Side-chain replacements in a minibinder against a RimI-like acetylase

The surface covered on this target, a ribosomal protein S18 acetylase RimI-like enzyme from Micromonosporaceae, spans helices, strands and loops and mixes aromatic side chains with polar and charged ones. The binder is a 72-residue minibinder. However plausible, the structures and binding effects here are all computed, not measured.

Target sequence: MPETVLRPAGATDGGVIARIQLEAWRATYGHLNPAMVEGLDLDKTSENWARAATGTTHRIRVAVSDGTVIGYAVSGPPESEEPEGTGVINAVYLLPSARGIGAGRLLVEDALAGLAASGCTACMLWVAEQNPHARGFYEHLGFRYDGGRDEWRGLPIVRYRRPLAAERPLAPL

Starting binder: MPEVDFNNVDSEEVSRAFLEEFRRLLRSGEREAARRLGRDFASIAPTSKSDAEEALRLVVKHFGEGALFAPN

The predicted pose of the binder on its target:
């Protein structure tokens, strides 16, 4: 069984992350907004990811299986006003072929741990309303719809939230 | 005044229209509208032309690098 391991993204990962983004967007949004997917400039996107990987405000991790990068996750501070202690998972994407091996769960759990280590007490994310698979996935990981609604490029998005300072076990002794 | 159309392949004109509207929203204090517009533009910037690079820098300046990432 191939093992999936996580590591920090580096500047040389820009190209592979951009390709994963394109493939995941095709699978997820291709029916909903094909122009958005077709408008993705792969070279510019690769350059943006290379730059983001050397930044200090967001934590970017890649999942590697059999020496191949198969997914990524981005987490960091909120872009808008949120309750104190709120962290964000900005993006989690996998190659469509990498579904069902637990890589998505590993990426999310790692992002949650990183946010908790930086002092966050809650995590939020936005997910496309018309992506029931992703919504169910986050629900199984303890996220709940919190009533937040917005729009991204004409697509309705909904906000999910979960605590990071989980209740201590009943028998901590 | 033309609306910003992120589906238009003429990215130079899109970037210029974005800059005008983004700055207008910021000057008028409409920060949530500016944030949404910036996220829509920055998450799929269409070209490496100088206007697109300036626009990306401006979005990041006001809202941070998080605006560069699409929602889940």
């Amino acid at each position: 069984m191939p093992e999936t391991v996580l590591r920090p993204a580096g500047a040389t990962d820009g190209g592979v992350i951009a390709r994963i983004q394109l493939e995941a967007w095709r699978a997820t949004y291709g029916h909903l907004n094909p122009a958005m997917v077709e408008g993705l400039d792969l070279d510019k996107t690769s350059e943006n990811w290379a730059r983001a990987a050397t930044g200090t405000t967001h934590r970017i991790r890649v999942a590697v299986s059999d020496g191949t990068v198969i997914g990524y996750a981005v987490s960091g501070p909120p872009e808008s006003e949120e309750p104190e202690g709120t962290g964000v998972i900005n993006a989690v994407y996998l190659l469509p072929s990498a579904r069902g091996i637990g890589a998505g769960r590993l990426l999310v759990e790692d992002a949650l741990a990183g946010l908790a280590a930086s002092g966050c007490t809650a995590c939020m994310l936005w997910v496309a309303e018309q992506n029931p698979h992703a919504r169910g996935f986050y629900e199984h990981l303890g996220f709940r719809y919190d009533g937040g609604r917005d729009e991204w490029r004409g697509l309705p998005i909904v906000r999910y939230r979960r605590p990071l300072a989980a209740e201590r076990p009943l028998a901590p002794l | 005044m033309p609306e910003v159309d992120f589906n238009n392949v003429d990215s130079e004109e899109v970037s210029r229209a974005f800059l005008e509207e983004f700055r207008r929203l910021l000057r008028s204090g409409e920060r949530e509208a500016a944030r949404r517009l910036g996220r829509d533009f920055a998450s799929i910037a269409p070209t490496s032309k100088s206007d697109a690079e300036e626009a990306l820098r401006l979005v990041v300046k006001h809202f941070g690098e998080g605006a560069l990432f699409a929602p889940n």

Each variant makes two replacements in the template, meaning the best design so far, and is compared with it. Replacements are always in the binder, and target residues are identified as such.

1. According to the prediction, R35Y with R39L makes the binder worse at holding the target. Both remove positive charge from helix 2. Neither this variant nor the starting design can be placed reliably on the target, so contacts offer no explanation. The starting design remains the template.

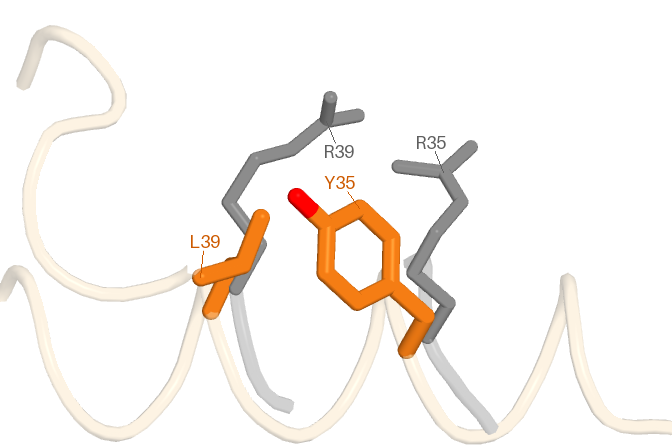
R35Y and R39L, with the old binder laid onto the new pose, old side chains gray and new ones orange; target residues, blue in close-ups, are too distant to be drawn. These views use one predicted model apiece and draw its polar contacts as dashes; the text goes by what most predictions agree on, which may be fewer bonds.

2. In the F6I/D40F variant, predicted recognition of the target is poorer. A loop loses an aromatic ring and helix 2 gains one in place of an acid, but with no dependable pose the cause is unclear.

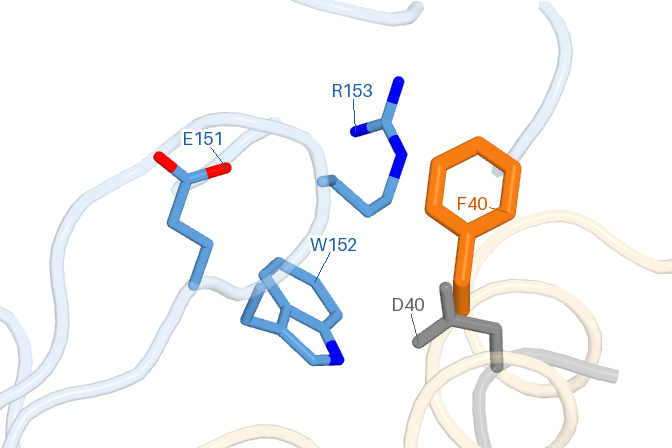
D40F with target E151, W152 and R153.

3. The G66K/N72T variant is predicted to bind worse than the template. The binder's tail exchanges a flexible glycine for lysine and now ends in threonine. Its placement is again too uncertain to interpret.

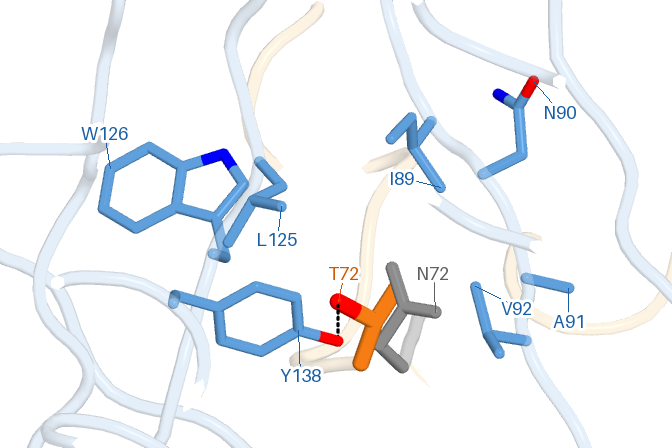
N72T with target residues including N90, V92, W126 and Y138.

4. It would seem that S11D with H62E leaves predicted affinity higher, and this variant becomes the template. The binder now has a credible pose, yet neither D11 in helix 1 nor E62 in helix 3 touches the target consistently. The added negative charge may act indirectly, but contacts do not explain the gain.

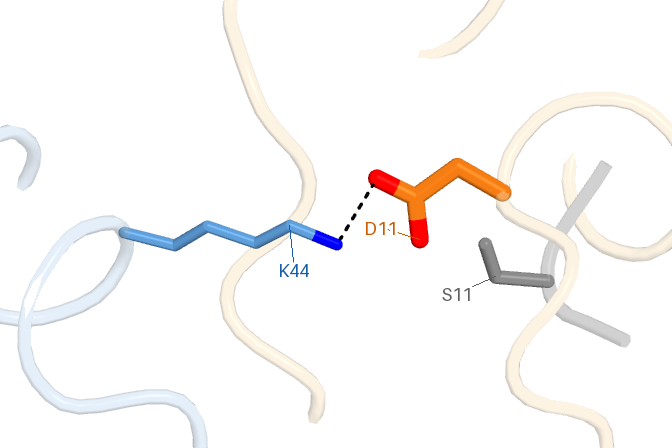
S11D with target K44.

5. In the presence of A45R and F63D, modelled binding appears greatly diminished. In the template, A45 in helix 2 rests against target K44 and T45, and F63 in helix 3 grazes target E79. The variant has no reliable pose. Each replacement puts a charge near one of the same sign, so repulsion is a reasonable guess.

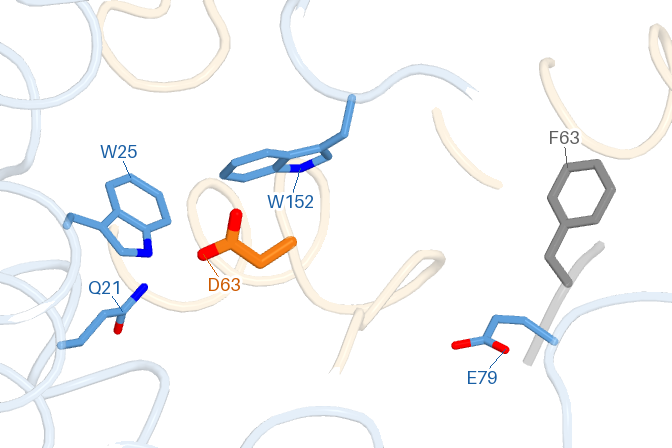
F63D, laid onto the earlier design's pose, with target Q21, W25, E79 and W152.

6. According to the prediction, R35S with F69W loosens the binder's hold on the target. Binder R35 lies against target S80, while F69 nestles among target W49, A52, H58, I60, V74 and N90. The variant's placement is uncertain. Tryptophan may be too bulky for that pocket, though losing the arginine could also matter.

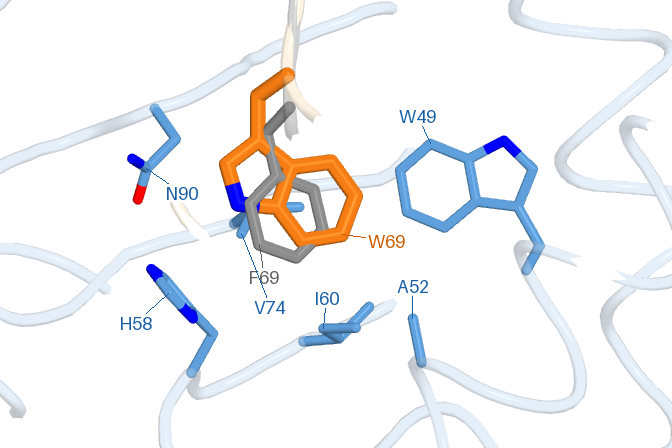
F69W with target W49, A52, H58, I60, V74 and N90.

7. In the S43G/E65K variant, computed recognition is far poorer. Binder S43 sits against target W152 and hydrogen-bonds to target R153, and binder E65 hydrogen-bonds to target T57. No clear pose survives the change. Glycine removes the hydroxyl and tends to destabilize helices, while lysine cannot accept hydrogen bonds as glutamate does, so either could be responsible.

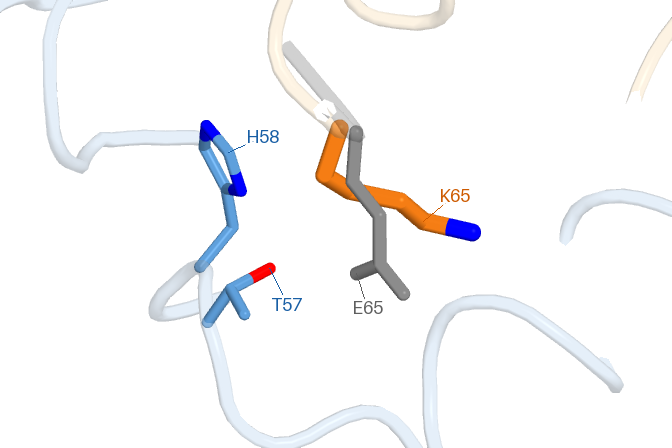
E65K, laid onto the earlier design's pose, with target T57 and H58.

8. The A45D/P71F variant is expected to bind worse than the template. Binder P71 lies against target W126 and W152, its backbone hydrogen-bonded to target Y93, whereas the variant cannot be placed with confidence. Phenylalanine may crowd the site or loosen the tail. Both charges have now fared badly at binder position 45, perhaps for lack of room, though neither is tested alone.

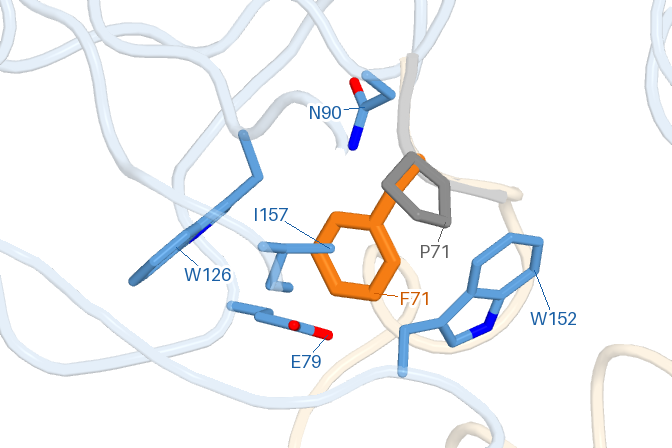
P71F with target E79, N90, W126, W152 and I157.

9. It would seem that R39I with G66N leaves predicted affinity much lower. Binder R39 forms a salt bridge with target D150 and leans on target W152, while binder G66 skims target H58, E79 and N90. Isoleucine cannot keep the bridge and asparagine may restrict the loop, either of which could explain why the pose becomes uncertain.

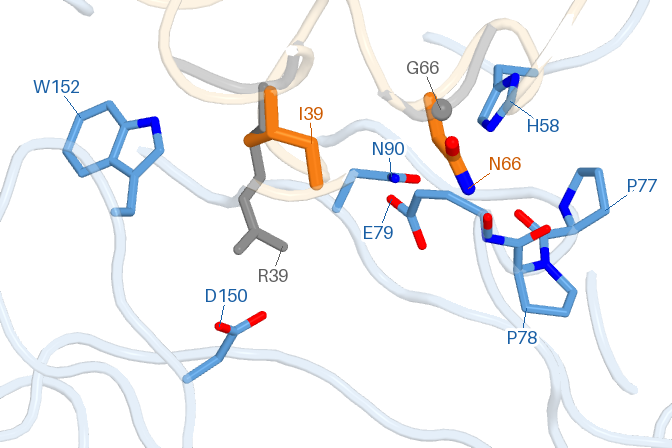
R39I and G66N, laid onto the earlier design's pose, with target residues including H58, E79, D150 and W152.

10. With N7D and P46W present, modelled binding appears greatly enhanced, and both enter the template. In helix 2, P46 makes no lasting contact, but W46 lies against target N48 and W49 and hydrogen-bonds to N48 through its backbone. Binder S43 gains a hydrogen bond to target W152, I44 reaches target R153, and T47 shifts from target K44 to L40, although binder R36 and A45 lose some packing. The new aromatic surface plausibly helps, as may removing a helical proline. D7 gives up the faint contacts of N7, but its share cannot be separated.

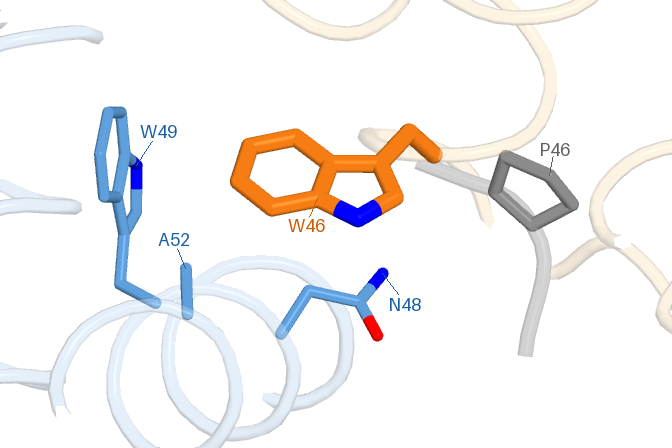
P46W with target N48, W49 and A52.

11. According to the prediction, E65R with F69L makes the binder far worse at holding the target. The template hydrogen-bonds to target T57 through E65 and seats F69 among target W49, H58, V74 and N90. The variant lacks a trustworthy pose. Leucine may underfill the pocket, and arginine is a poor substitute for a hydrogen-bond acceptor.

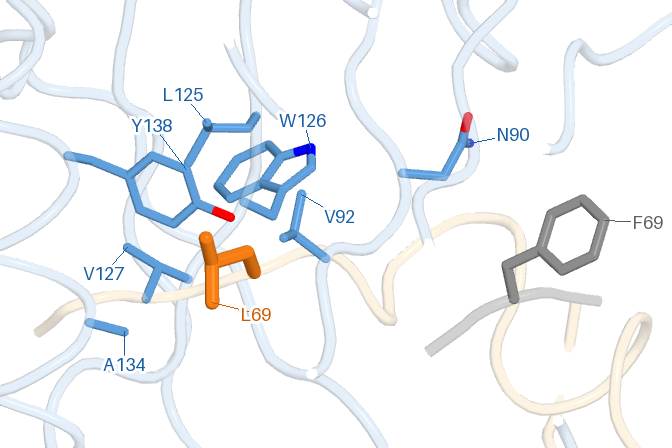
F69L, laid onto the earlier design's pose, with target residues including N90, V92, W126 and Y138.

12. In the R36N/N72Y variant, predicted recognition is much poorer. Binder R36 pairs with target D150, and the terminal N72 hydrogen-bonds to target Y138 and the backbone of target I89, N90, V92 and W126. The variant's position is unresolved. Asparagine cannot supply the salt bridge, and tyrosine may be too large for the terminal site.

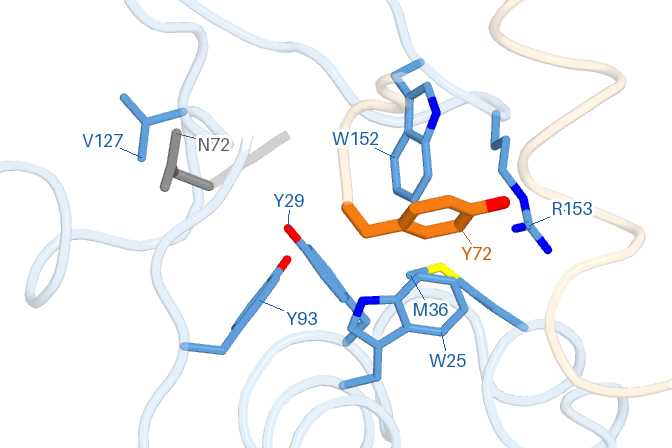
N72Y, laid onto the earlier design's pose, with target residues including W25, Y29, Y93 and W152.

13. It would seem that E12D with N72V leaves computed affinity higher, so both are carried forward. V72 trades asparagine's polar network for packing against target Y29, W126, V127, W152 and I157. Its backbone hydrogen-bonds to target Y93 in place of binder P71, and binder E65 gains bonds to target T56 and the T57 backbone. Position 12 makes no consistent contact before or after, so a compact hydrophobe among aromatic rings is the likelier, though unproven, explanation.

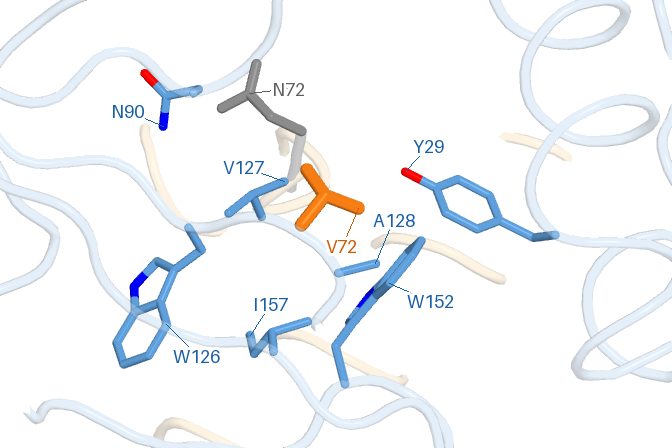
N72V with target residues including Y29, W126, V127, W152 and I157.

14. In the presence of R35W and D40A, predicted binding appears diminished. W35 still touches target E79 but loses arginine's salt bridge with target D150. Binder D40 fits against target W152 and R153 and hydrogen-bonds to the latter's backbone, whereas A40 only brushes them. Extra packing by binder I44 apparently fails to offset the polar losses.

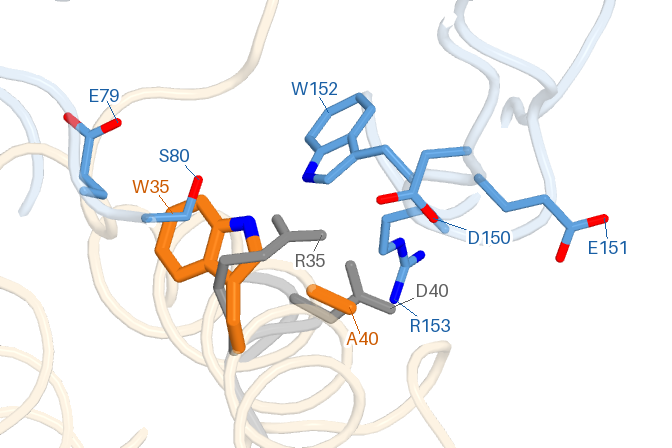
R35W and D40A with target residues including E79, D150, W152 and R153.

15. The E65R/A70Q variant is predicted to bind far worse than the template. Binder E65 hydrogen-bonds to target T56 and T57, whereas R65 makes only glancing contact nearby. Q70 touches target W25 and W152, just as alanine does. The lost bonds are the likelier cause, consistent with variants 7 and 11, although each includes another replacement.

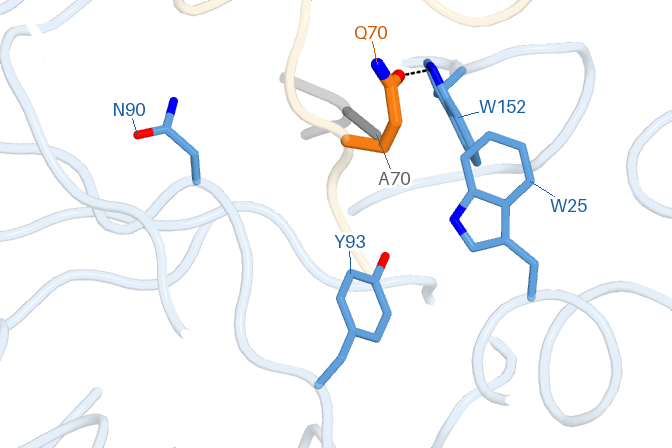
A70Q with target W25, N90, Y93 and W152.

16. According to the prediction, R39M with T47R greatly weakens the binder's hold. M39 rests against target E79, giving up the salt bridge to target D150, the bond to target E151's backbone and the packing on target W152. R47 gains hydrogen bonds to target Q21 and T45 but loses threonine's contacts with target L22 and L40. These gains, even with a new salt bridge from binder D7 to target R153, seem insufficient.

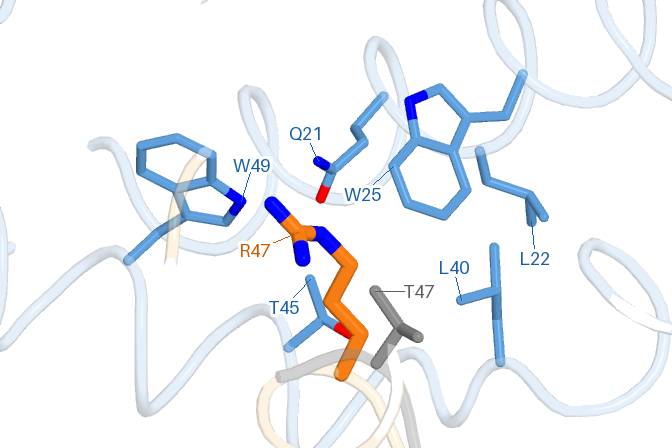
T47R with target Q21, L22, W25, L40, T45 and W49.

17. In the D40A/P71D variant, modelled recognition is far poorer. The template's D40 bonds to the backbone of target R153, and its P71 sits among target W126, W152 and I157. The variant has no settled pose. Since variant 14 keeps one despite D40A, a charge among those hydrophobic side chains is the stronger suspect.

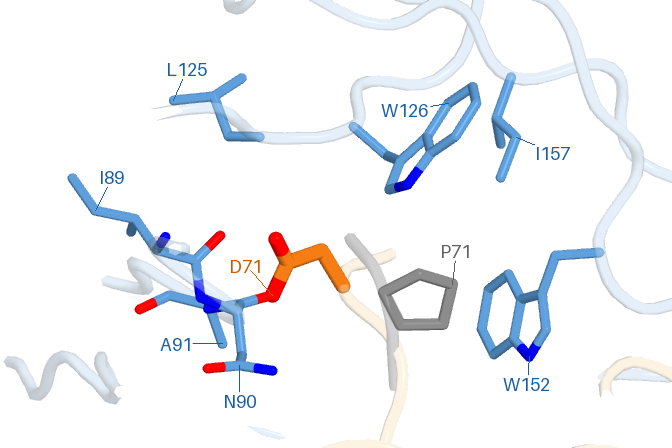
P71D, laid onto the earlier design's pose, with target residues including W126, W152 and I157.

18. It would seem that S43Q with E53D leaves predicted affinity lower. Q43 keeps serine's hydrogen bond to target W152 but loses the packing there and the bond to target R153. In helix 3, D53 just reaches target K44, where E53 has no stable contact. Glutamine may be too long for this close approach.

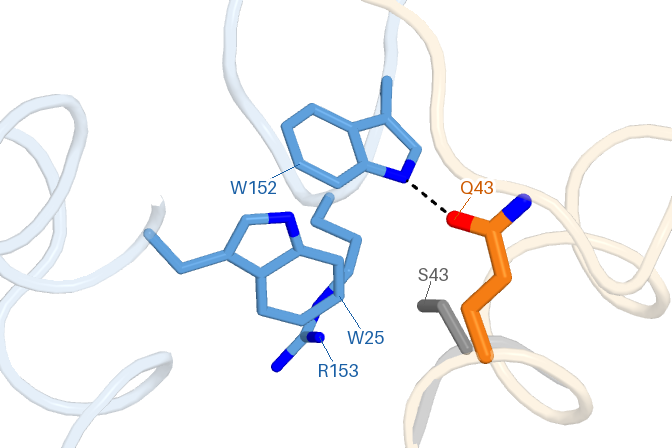
S43Q with target W25, W152 and R153.

The best design overall is variant 13, carrying N7D, S11D, E12D, P46W, H62E and N72V. It is predicted to bind far better than the starting design, with a confidently modelled interface.

Final binder: MPEVDFDNVDDDEVSRAFLEEFRRLLRSGEREAARRLGRDFASIAWTSKSDAEEALRLVVKEFGEGALFAPV

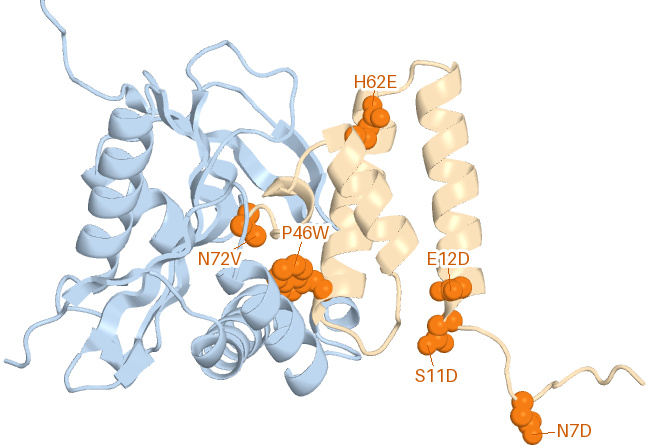
The final complex, with the target pale blue, the binder pale orange and side chains that differ from the start as orange spheres.

The predictions favor a binder that grips this target with helix 2 and the tail, though paired replacements make each positional preference an inference. On helix 2, they favor arginines at 35, 36 and 39 around target D150, with aspartate at 40 and serine at 43 against target W152 and R153. Tryptophan at 46 covers target N48, W49 and A52, and threonine at 47 meets target L22, W25 and L40.

In the tail, they favor glutamate at 65 for target T56 and T57, phenylalanine at 69 for the pocket by target W49 and V74, and compact nonpolar A70, P71 and V72 against the target's aromatic rings. The acids at binder positions 7, 11, 12 and 62 accompany predicted gains without steady contacts. The changes to avoid are removing the helix 2 arginines, altering the size of 40, 43 or 69, placing a positive charge at 65 or a charge at 45, and putting an acid at 71 or a large ring at 71 or 72.